# Mutating a nanobody against a Photorhabdus Abi family protein

Target, an Abi family protein from Photorhabdus: MAHIPYSKSHRKPIDLIGDLEEKGLNFKDKVLAEHILSFISYYRFKIYLFQFMYQNEEGKKQFLDGVFFENGLDIYRFDESLRNYIFRIIFRLEIKFRSRLDHTIPNKLQDAVFST

Starting nanobody, numbered sequentially along the chain: QVQLQESGGGTVQPGGSLKLSCSAAPEYTSIIKVMGWFRQAPGQEREFVAGINLKNEFTYYADSVKGRFTISRDNAMNAVYLQMNSVKAEDTAVYYCAASEKTAVSDRGGFYKYWGQGTQVTVSS

Backbone model:
């Protein structure tokens, strides 16, 4: 049985952490951050970090003071949960509408609605 | 040209306590954002011990010292301290104060621009 090697991310998690520290991001738990970055697509995740950045007087992008990796992670998790909740609501609504169409629309009216 | 000055090193018994201090030269206190401690035992690489952000006082510790060592800042004294409790033989090393103009508290030595001369801590029976 072959093992799947590490993910095909552009950078190793430890190197990503170093890059983020250079820009002023703090980490409360770097072991956990390294683990999480091995599972979460950094390309998508970084959006939740970059909203905490500004351009300093030297024209370089830096994180605002007092921002942690865990702040971005919390926002990512909240956004993921919200998307999953909305998806479940849409799925329930679709089932409800399909059920009403099947029970209440006569065949002739049904043909007119779906023919247009 | 010493920019950071350590004090408080010495000999301590296993299980004992020791407090290290570090101060920055006055001309650097306005640009230094993070201070920390590294240590180096003979024949070993320099390793991170603890660090603190001077503005928000966020602290970060190496796993080997977590729960035993405390880094702190005294606003009145303009100094950074390392309180070493429950010391072990493996804590024997030269301890270096380090400082950075960057805002992240990093465990990477290359992150720190300013370094002290080092102070010896010896844990011995």
């Amino acid at each position: 049985m072959a093992h799947i090697p590490y993910s095909k991310s552009h950078r190793k998690p430890i190197d990503l952490i170093g890059d983020l520290e250079e820009k002023g991001l703090n980490f409360k738990d770097k072991v956990l951050a390294e683990h999480i970055l091995s599972f979460i697509s950094y390309y998508r995740f970084k959006i939740y970090l970059f909203q905490f950045m500004y351009q300093n007087e030297e024209g370089k992008k830096q994180f605002l003071d007092g921002v942690f990796f865990e702040n971005g992670l919390d926002i990512y998790r909240f956004d993921e949960s919200l998307r999953n909740y909305i998806f479940r609501i849409i799925f329930r609504l679709e089932i409800k509408f399909r059920s009403r169409l099947d029970h209440t629309i006569p065949n002739k009216l049904q043909d007119a609605v779906f023919s247009t | 040209q010493v920019q950071l000055q350590e004090s408080g090193g010495g000999t301590v018994q296993p299980g004992g306590s020791l407090k290290l201090s570090c101060s920055a030269a006055p001309e650097y206190t306005s640009i230094i954002k993070v201070m920390g401690w590294f240590r180096q035992a003979p024949g070993q690489e320099r390793e991170f011990v603890a660090g603190i952000n001077l503005k928000n006082e966020f602290t970060y510790y190496a796993d080997s010292v977590k729960g035993r060592f405390t880094i702190s800042r005294d606003n009145a004294m303009n100094a950074v301290y390392l309180q070493m409790n429950s010391v072990k033989a493996e804590d024997t090393a030269v301890y270096y104060c380090a400082a950075s103009e960057k805002t992240a508290v990093s465990d990477r030595g290359g992150f720190y621009k300013y370094w002290g001369q080092g102070t010896q801590v010896t844990v011995s029976s």

All structures and outcomes here were computed, and none was measured.

## Variant 1: threonine in place of Asn56, arginine in place of Gly110

The binder's Asn56, in CDR2, only grazed the target's Asp65 and Gly66, while Gly110, in CDR3, had no consistent contact. The variant was expected to be a stronger binder, and both mutations were kept. Thr56 remained peripheral, but Arg110 formed a salt bridge with the target's Glu22. That charge pairing was the likelier source of the gain, though neither mutation was tested alone.

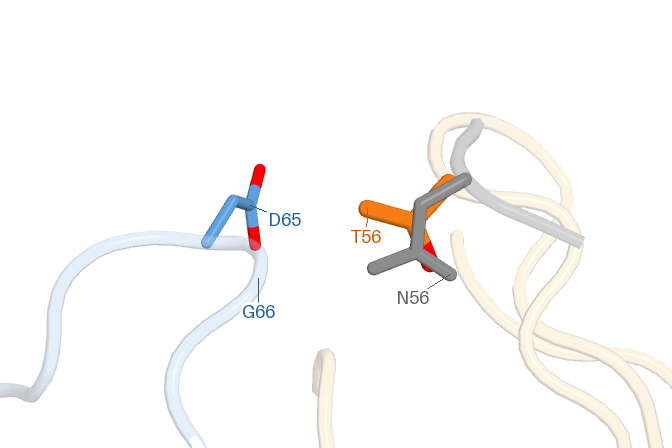
Threonine in place of Asn56 near Asp65 and Gly66, with the old side chain gray, the new one orange and target residues blue. These views use one predicted model apiece and draw its polar contacts as dashes; some don't hold up in repeat predictions, and the text doesn't count them.

## Variant 2: tyrosine in place of Phe58, phenylalanine in place of Val105

In CDR2, Phe58 rested against the target's Asn26, Lys28 and Phe68. In CDR3, Val105 made a backbone hydrogen bond to the same Asn26. The pair was predicted to impair binding severely and was dropped. No reliable pose emerged, but added bulk at either position might have crowded the approach to Asn26.

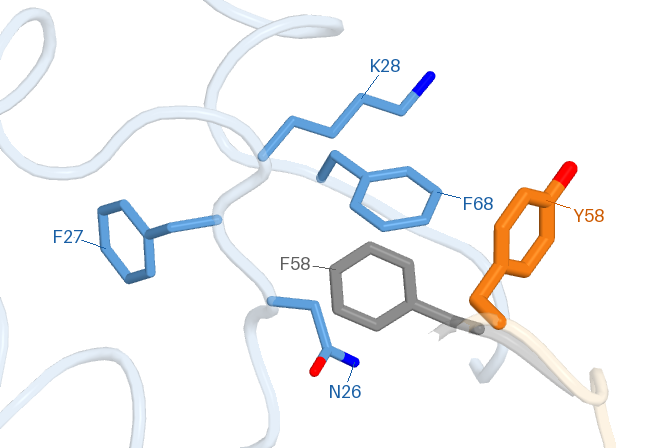
Tyrosine in place of Phe58, overlaid on the earlier pose beside the target's Asn26, Lys28 and Phe68.

## Variant 3: tyrosine in place of Ser106, alanine in place of Phe111

Both CDR3 residues met the target's helical Glu21: Ser106 hydrogen-bonded to it, and Phe111 lay against it and Glu22. These mutations were predicted to be highly damaging and were discarded. The binding mode became uncertain. Tyrosine may have been too long to reproduce serine's bond, and alanine too small to cover the glutamates.

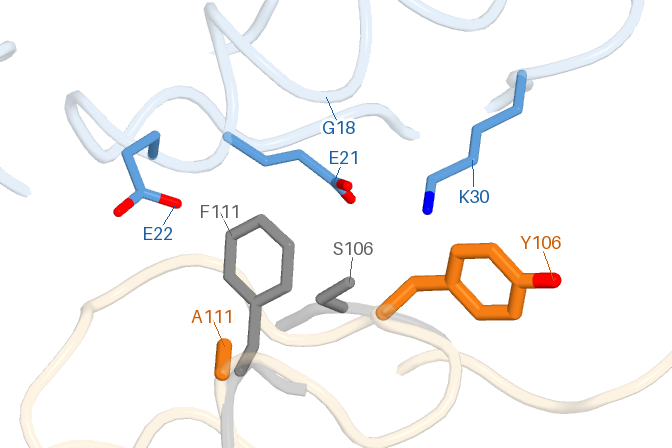
Tyrosine in place of Ser106 and alanine in place of Phe111, overlaid on the earlier pose near the target's Glu21 and Glu22.

## Variant 4: valine in place of Ser106, lysine in place of Arg110

Ser106 bonded to the target's Glu21, and Arg110 paired with its Glu22. The variant was expected to be a much weaker binder and was set aside. It could not be placed with confidence. Since lysine preserved the positive charge, suspicion fell more on valine, which lacks a hydroxyl.

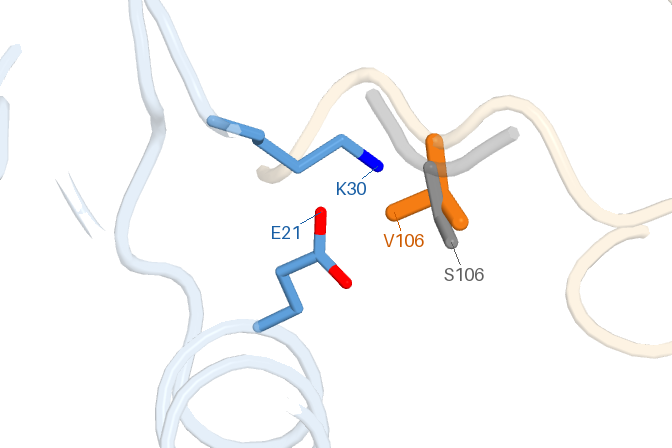
Valine in place of Ser106, with the target's Glu21 and Lys30.

## Variant 5: isoleucine in place of Phe58, tyrosine in place of Lys102

Phe58 contacted the target's Asn26, Lys28 and Phe68, and Lys102 in CDR3 made a salt bridge with its Glu22. The combination was predicted to destabilize the complex greatly and was not kept. With no dependable pose, the cause stayed unclear.

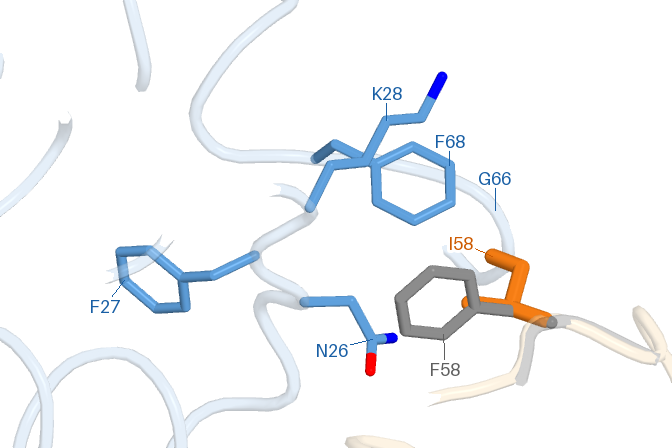
Isoleucine in place of Phe58, overlaid on the earlier pose near the target's Asn26, Lys28 and Phe68.

## Variant 6: serine in place of Phe58, phenylalanine in place of Thr103

Phe58 covered the target's loop residues Asn26, Lys28 and Phe68, while Thr103 in CDR3 bonded through its backbone to Asn26. A large predicted impairment of binding ruled this variant out. Its placement was unresolved. Serine could have sacrificed nonpolar packing, or the new ring could have displaced CDR3.

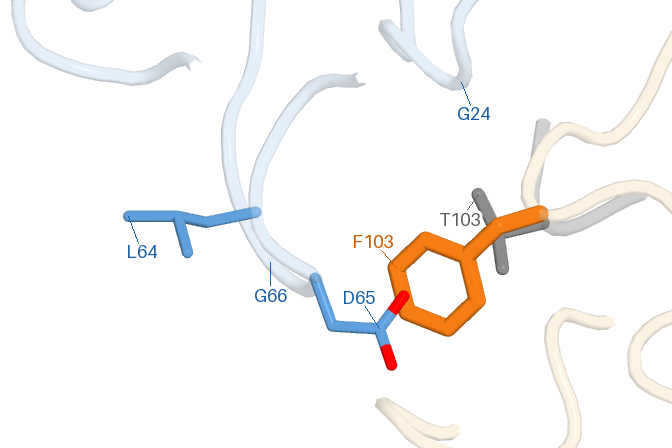
Phenylalanine in place of Thr103, overlaid on the earlier pose near the target's Gly24, Asp65 and Gly66.

## Variant 7: tryptophan in place of Val105

Val105 held the target's Asn26 through a backbone hydrogen bond. This single mutation was predicted to be severely damaging and was rejected. No convincing pose remained. Tryptophan has the same backbone groups, so its bulk probably kept them from approaching the target. The phenylalanine in variant 2 may have done likewise.

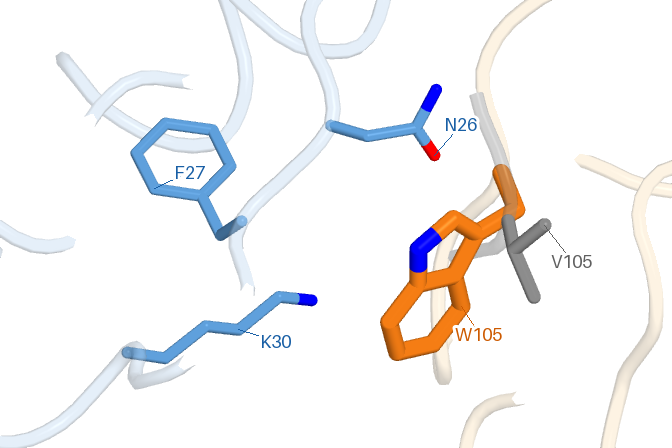
Tryptophan in place of Val105, overlaid on the earlier pose beside the target's Asn26, Phe27 and Lys30.

## Variant 8: arginine in place of Lys55, tyrosine in place of Lys102

Each lysine formed a salt bridge, Lys55 in CDR2 with the target's Asp65 and Lys102 with its Glu22. The mutations were predicted to improve binding, making this the best design so far. Arg55 now lay against Asp65, and Tyr102 against Glu22. Broader side chains may have offered more contact, though their contributions could not be separated. Evidently position 102 did not need a charge.

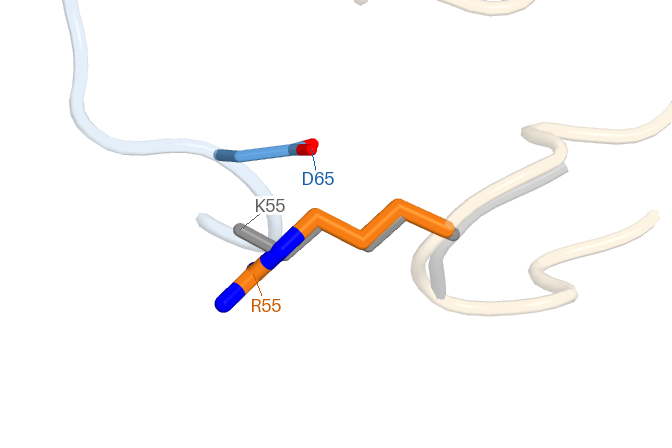
Arginine in place of Lys55, beside the target's Asp65.

## Variant 9: isoleucine in place of Phe58, leucine in place of Phe111

Phe58 touched the target's Asn26, Lys28 and Phe68, and Phe111 touched its Gly18, Glu21 and Glu22. The pair was predicted to be tolerated, with no clear gain, and was not adopted. Ile58 met Gly66 and Phe68, and Leu111 retained both glutamates. The binder's Arg108 settled against Gly18 but lost a hydrogen bond to Ile14, and Thr103 lost its bond to Asn26.

Aliphatic packing apparently sufficed at both positions. Both mutations of variant 5 had now been accommodated in other settings, suggesting that their effects depended on context.

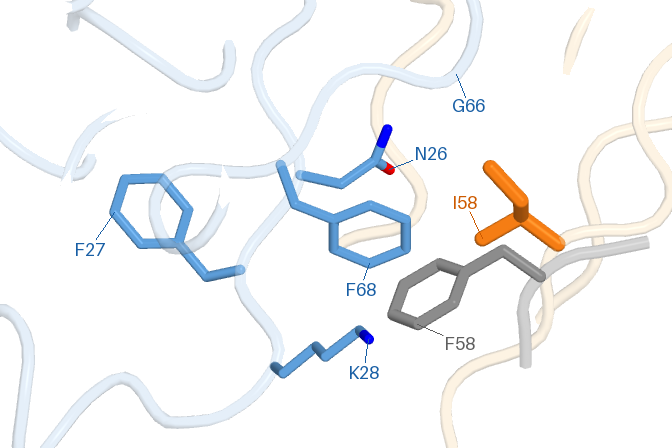
Isoleucine in place of Phe58, near the target's Asn26, Lys28, Gly66 and Phe68.

## Variant 10: isoleucine in place of Tyr102

Tyr102 leaned on the target's Glu22. This mutation was predicted to stabilize the complex and was carried forward. Ile102 only brushed Glu21 and Glu22, and the binder's Arg110 lost its salt bridge. However, Thr103 gained a hydrogen bond to the backbone of the target's Gly24, while Arg108 gained packing against Gly18 and a salt bridge with Glu21. The benefit therefore seemed indirect, with isoleucine perhaps letting CDR3 settle better.

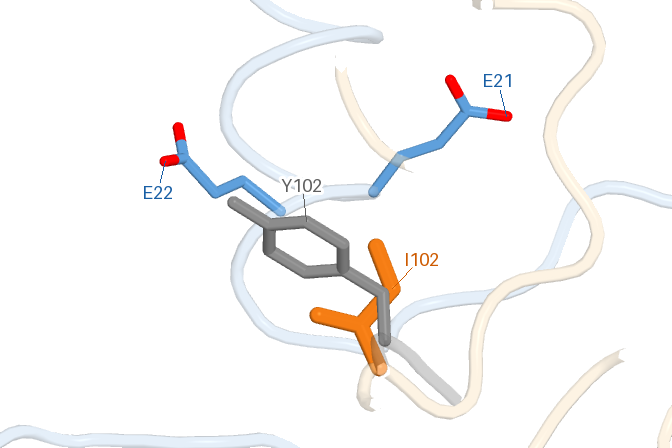
Isoleucine in place of Tyr102, near the target's Glu21 and Glu22.

## Variant 11: glycine in place of Arg55, aspartate in place of Ser106

In the best design so far, Arg55 engaged the target's Asp65 through packing, a salt bridge and a hydrogen bond to its backbone. Ser106 bonded to the target's Glu21. The variant was expected to be a far weaker binder and was dropped. No trustworthy pose was found. Glycine removed the side chain that held Asp65, and aspartate would probably repel Glu21.

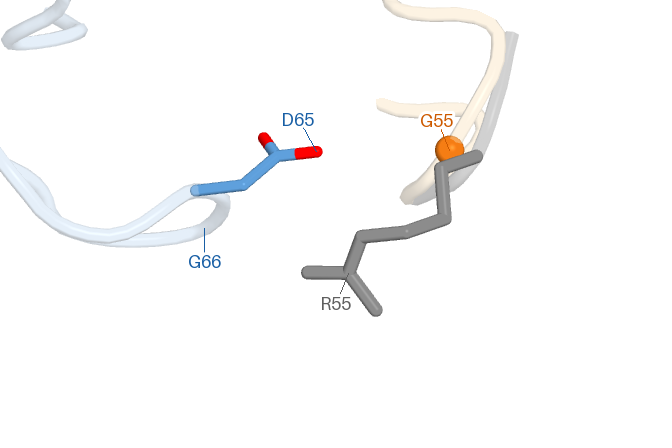
Glycine in place of Arg55, overlaid on the earlier pose near the target's Asp65 and Gly66.

## Variant 12: asparagine in place of both Arg55 and Ser106

These residues held the target's Asp65 and Glu21, respectively. The mutations were predicted to destabilize the complex sharply and were discarded. The pose was again undetermined. Asparagine can donate hydrogen bonds, but may have lacked arginine's charge and reach at one site and serine's compact fit at the other.

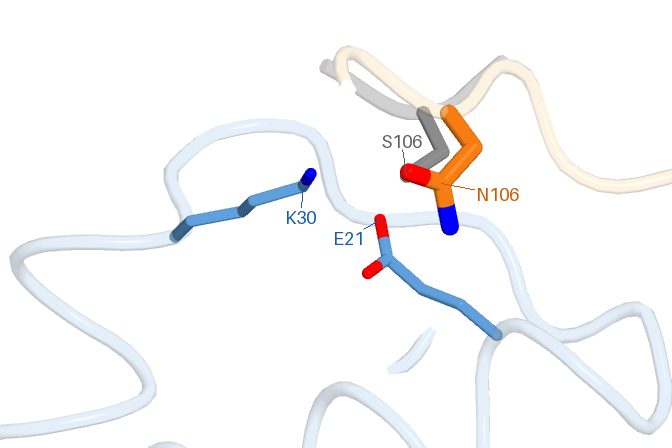
Asparagine in place of Ser106, with the target's Glu21 and Lys30.

## Variant 13: asparagine in place of Arg55, tyrosine in place of Arg108

Arg55 gripped the target's Asp65. Arg108, in CDR3, bonded to the backbone of the target's Ile14, lay against Gly18 and paired with Glu21, though close to the like-charged Lys30. The variant was predicted to impair binding and was not retained. Asn55 made only a hydrogen bond to Asp65, and Tyr108 kept only the Gly18 contact. Losing both salt bridges likely outweighed any relief from repulsion. Because a pose survived with Asn55, Asn106 became the stronger suspect in variant 12.

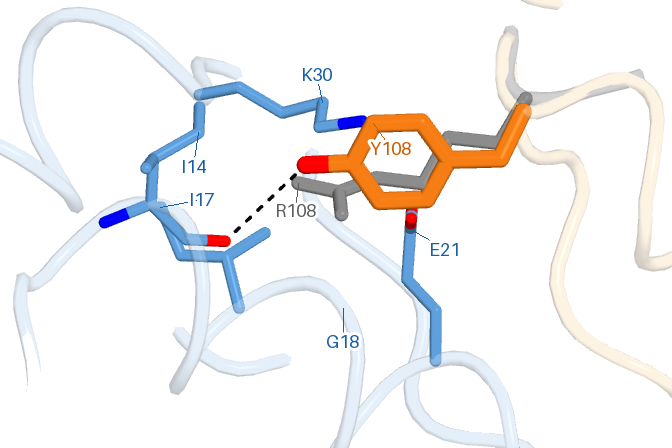
Tyrosine in place of Arg108, near the target's Ile14, Gly18, Glu21 and Lys30.

## Variant 14: threonine in place of Tyr60, alanine in place of Ser106

Tyr60, in CDR2, rested on the target's Lys30, and Ser106 bonded to its Glu21. The pair was predicted to be very damaging and was rejected. No credible pose resulted. Alanine's small size suggested that position 106 needed the hydroxyl itself, although losing the tyrosine ring could also have been responsible.

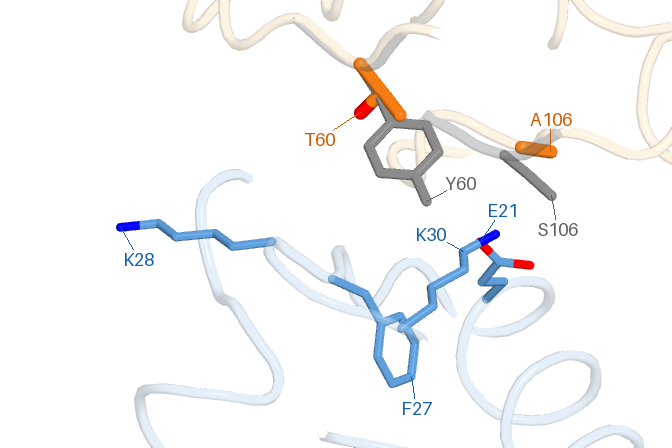
Threonine in place of Tyr60 and alanine in place of Ser106, overlaid on the earlier pose near the target's Glu21 and Lys30.

## Variant 15: histidine in place of Asn53

Asn53, in CDR2, hydrogen-bonded to the target's Asp65. The variant was expected to be a much weaker binder and was dropped. His53 still bonded to Asp65, so the contacts did not explain the loss.

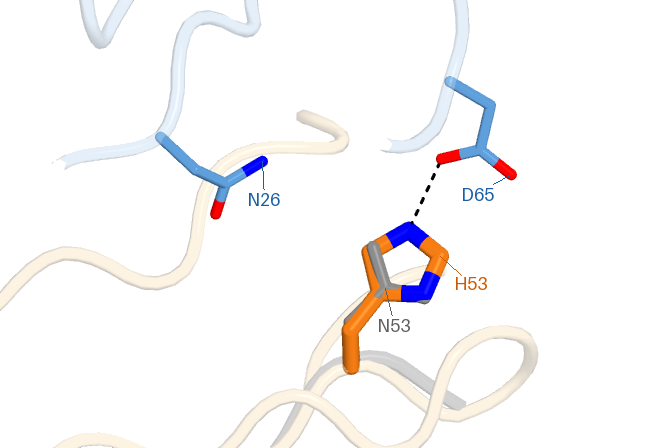
Histidine in place of Asn53, with the target's Asn26 and Asp65.

## The final design and what the target wants

Variant 10 was the best overall, carrying Arg55, Thr56, Ile102 and Arg110. It had a confidently modelled interface and was expected to be a much stronger binder than the starting nanobody.

Final sequence: QVQLQESGGGTVQPGGSLKLSCSAAPEYTSIIKVMGWFRQAPGQEREFVAGINLRTEFTYYADSVKGRFTISRDNAMNAVYLQMNSVKAEDTAVYYCAASEITAVSDRGRFYKYWGQGTQVTVSS

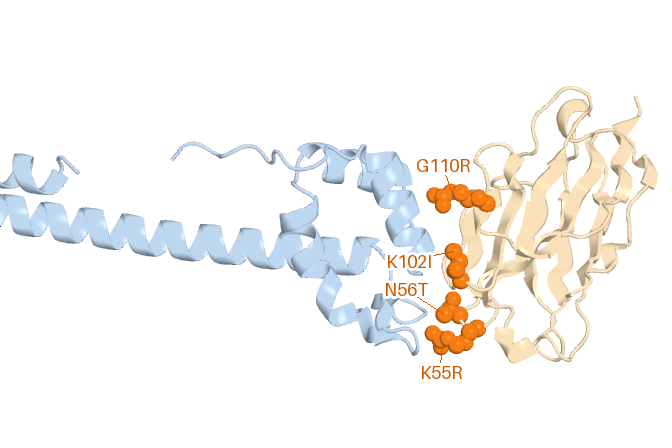
The final complex, with the target pale blue, the binder pale orange and the mutated side chains as orange spheres.

The predictions favored hydrogen-bond donors and positive charge facing the target's acidic residues: the binder's Asn53 and Arg55 at Asp65, and Ser106 and Arg108 at Glu21. Every replacement of Ser106 fared badly, though each came with a second mutation. Near Glu22, uncharged isoleucine was preferred to tyrosine at position 102, and Arg110's salt bridge appeared dispensable.

The binder's Thr103, Ala104 and Val105 fitted closely along the target's Gly24 to Asn26 loop, where the predictions favored compact side chains. Positions 58 and 111 suited sizeable hydrophobic residues, with phenylalanines retained and an isoleucine and leucine pair tolerated. Tyr60 and Asp107 met the target's Lys30 through packing and a salt bridge.

The clearest mutations to avoid, each predicted to be damaging alone, were tryptophan in place of Val105 and histidine in place of Asn53. Paired mutations also argued against giving up Ser106, removing the charges of Arg55 and Arg108, or putting very small residues at positions 58, 60 and 111.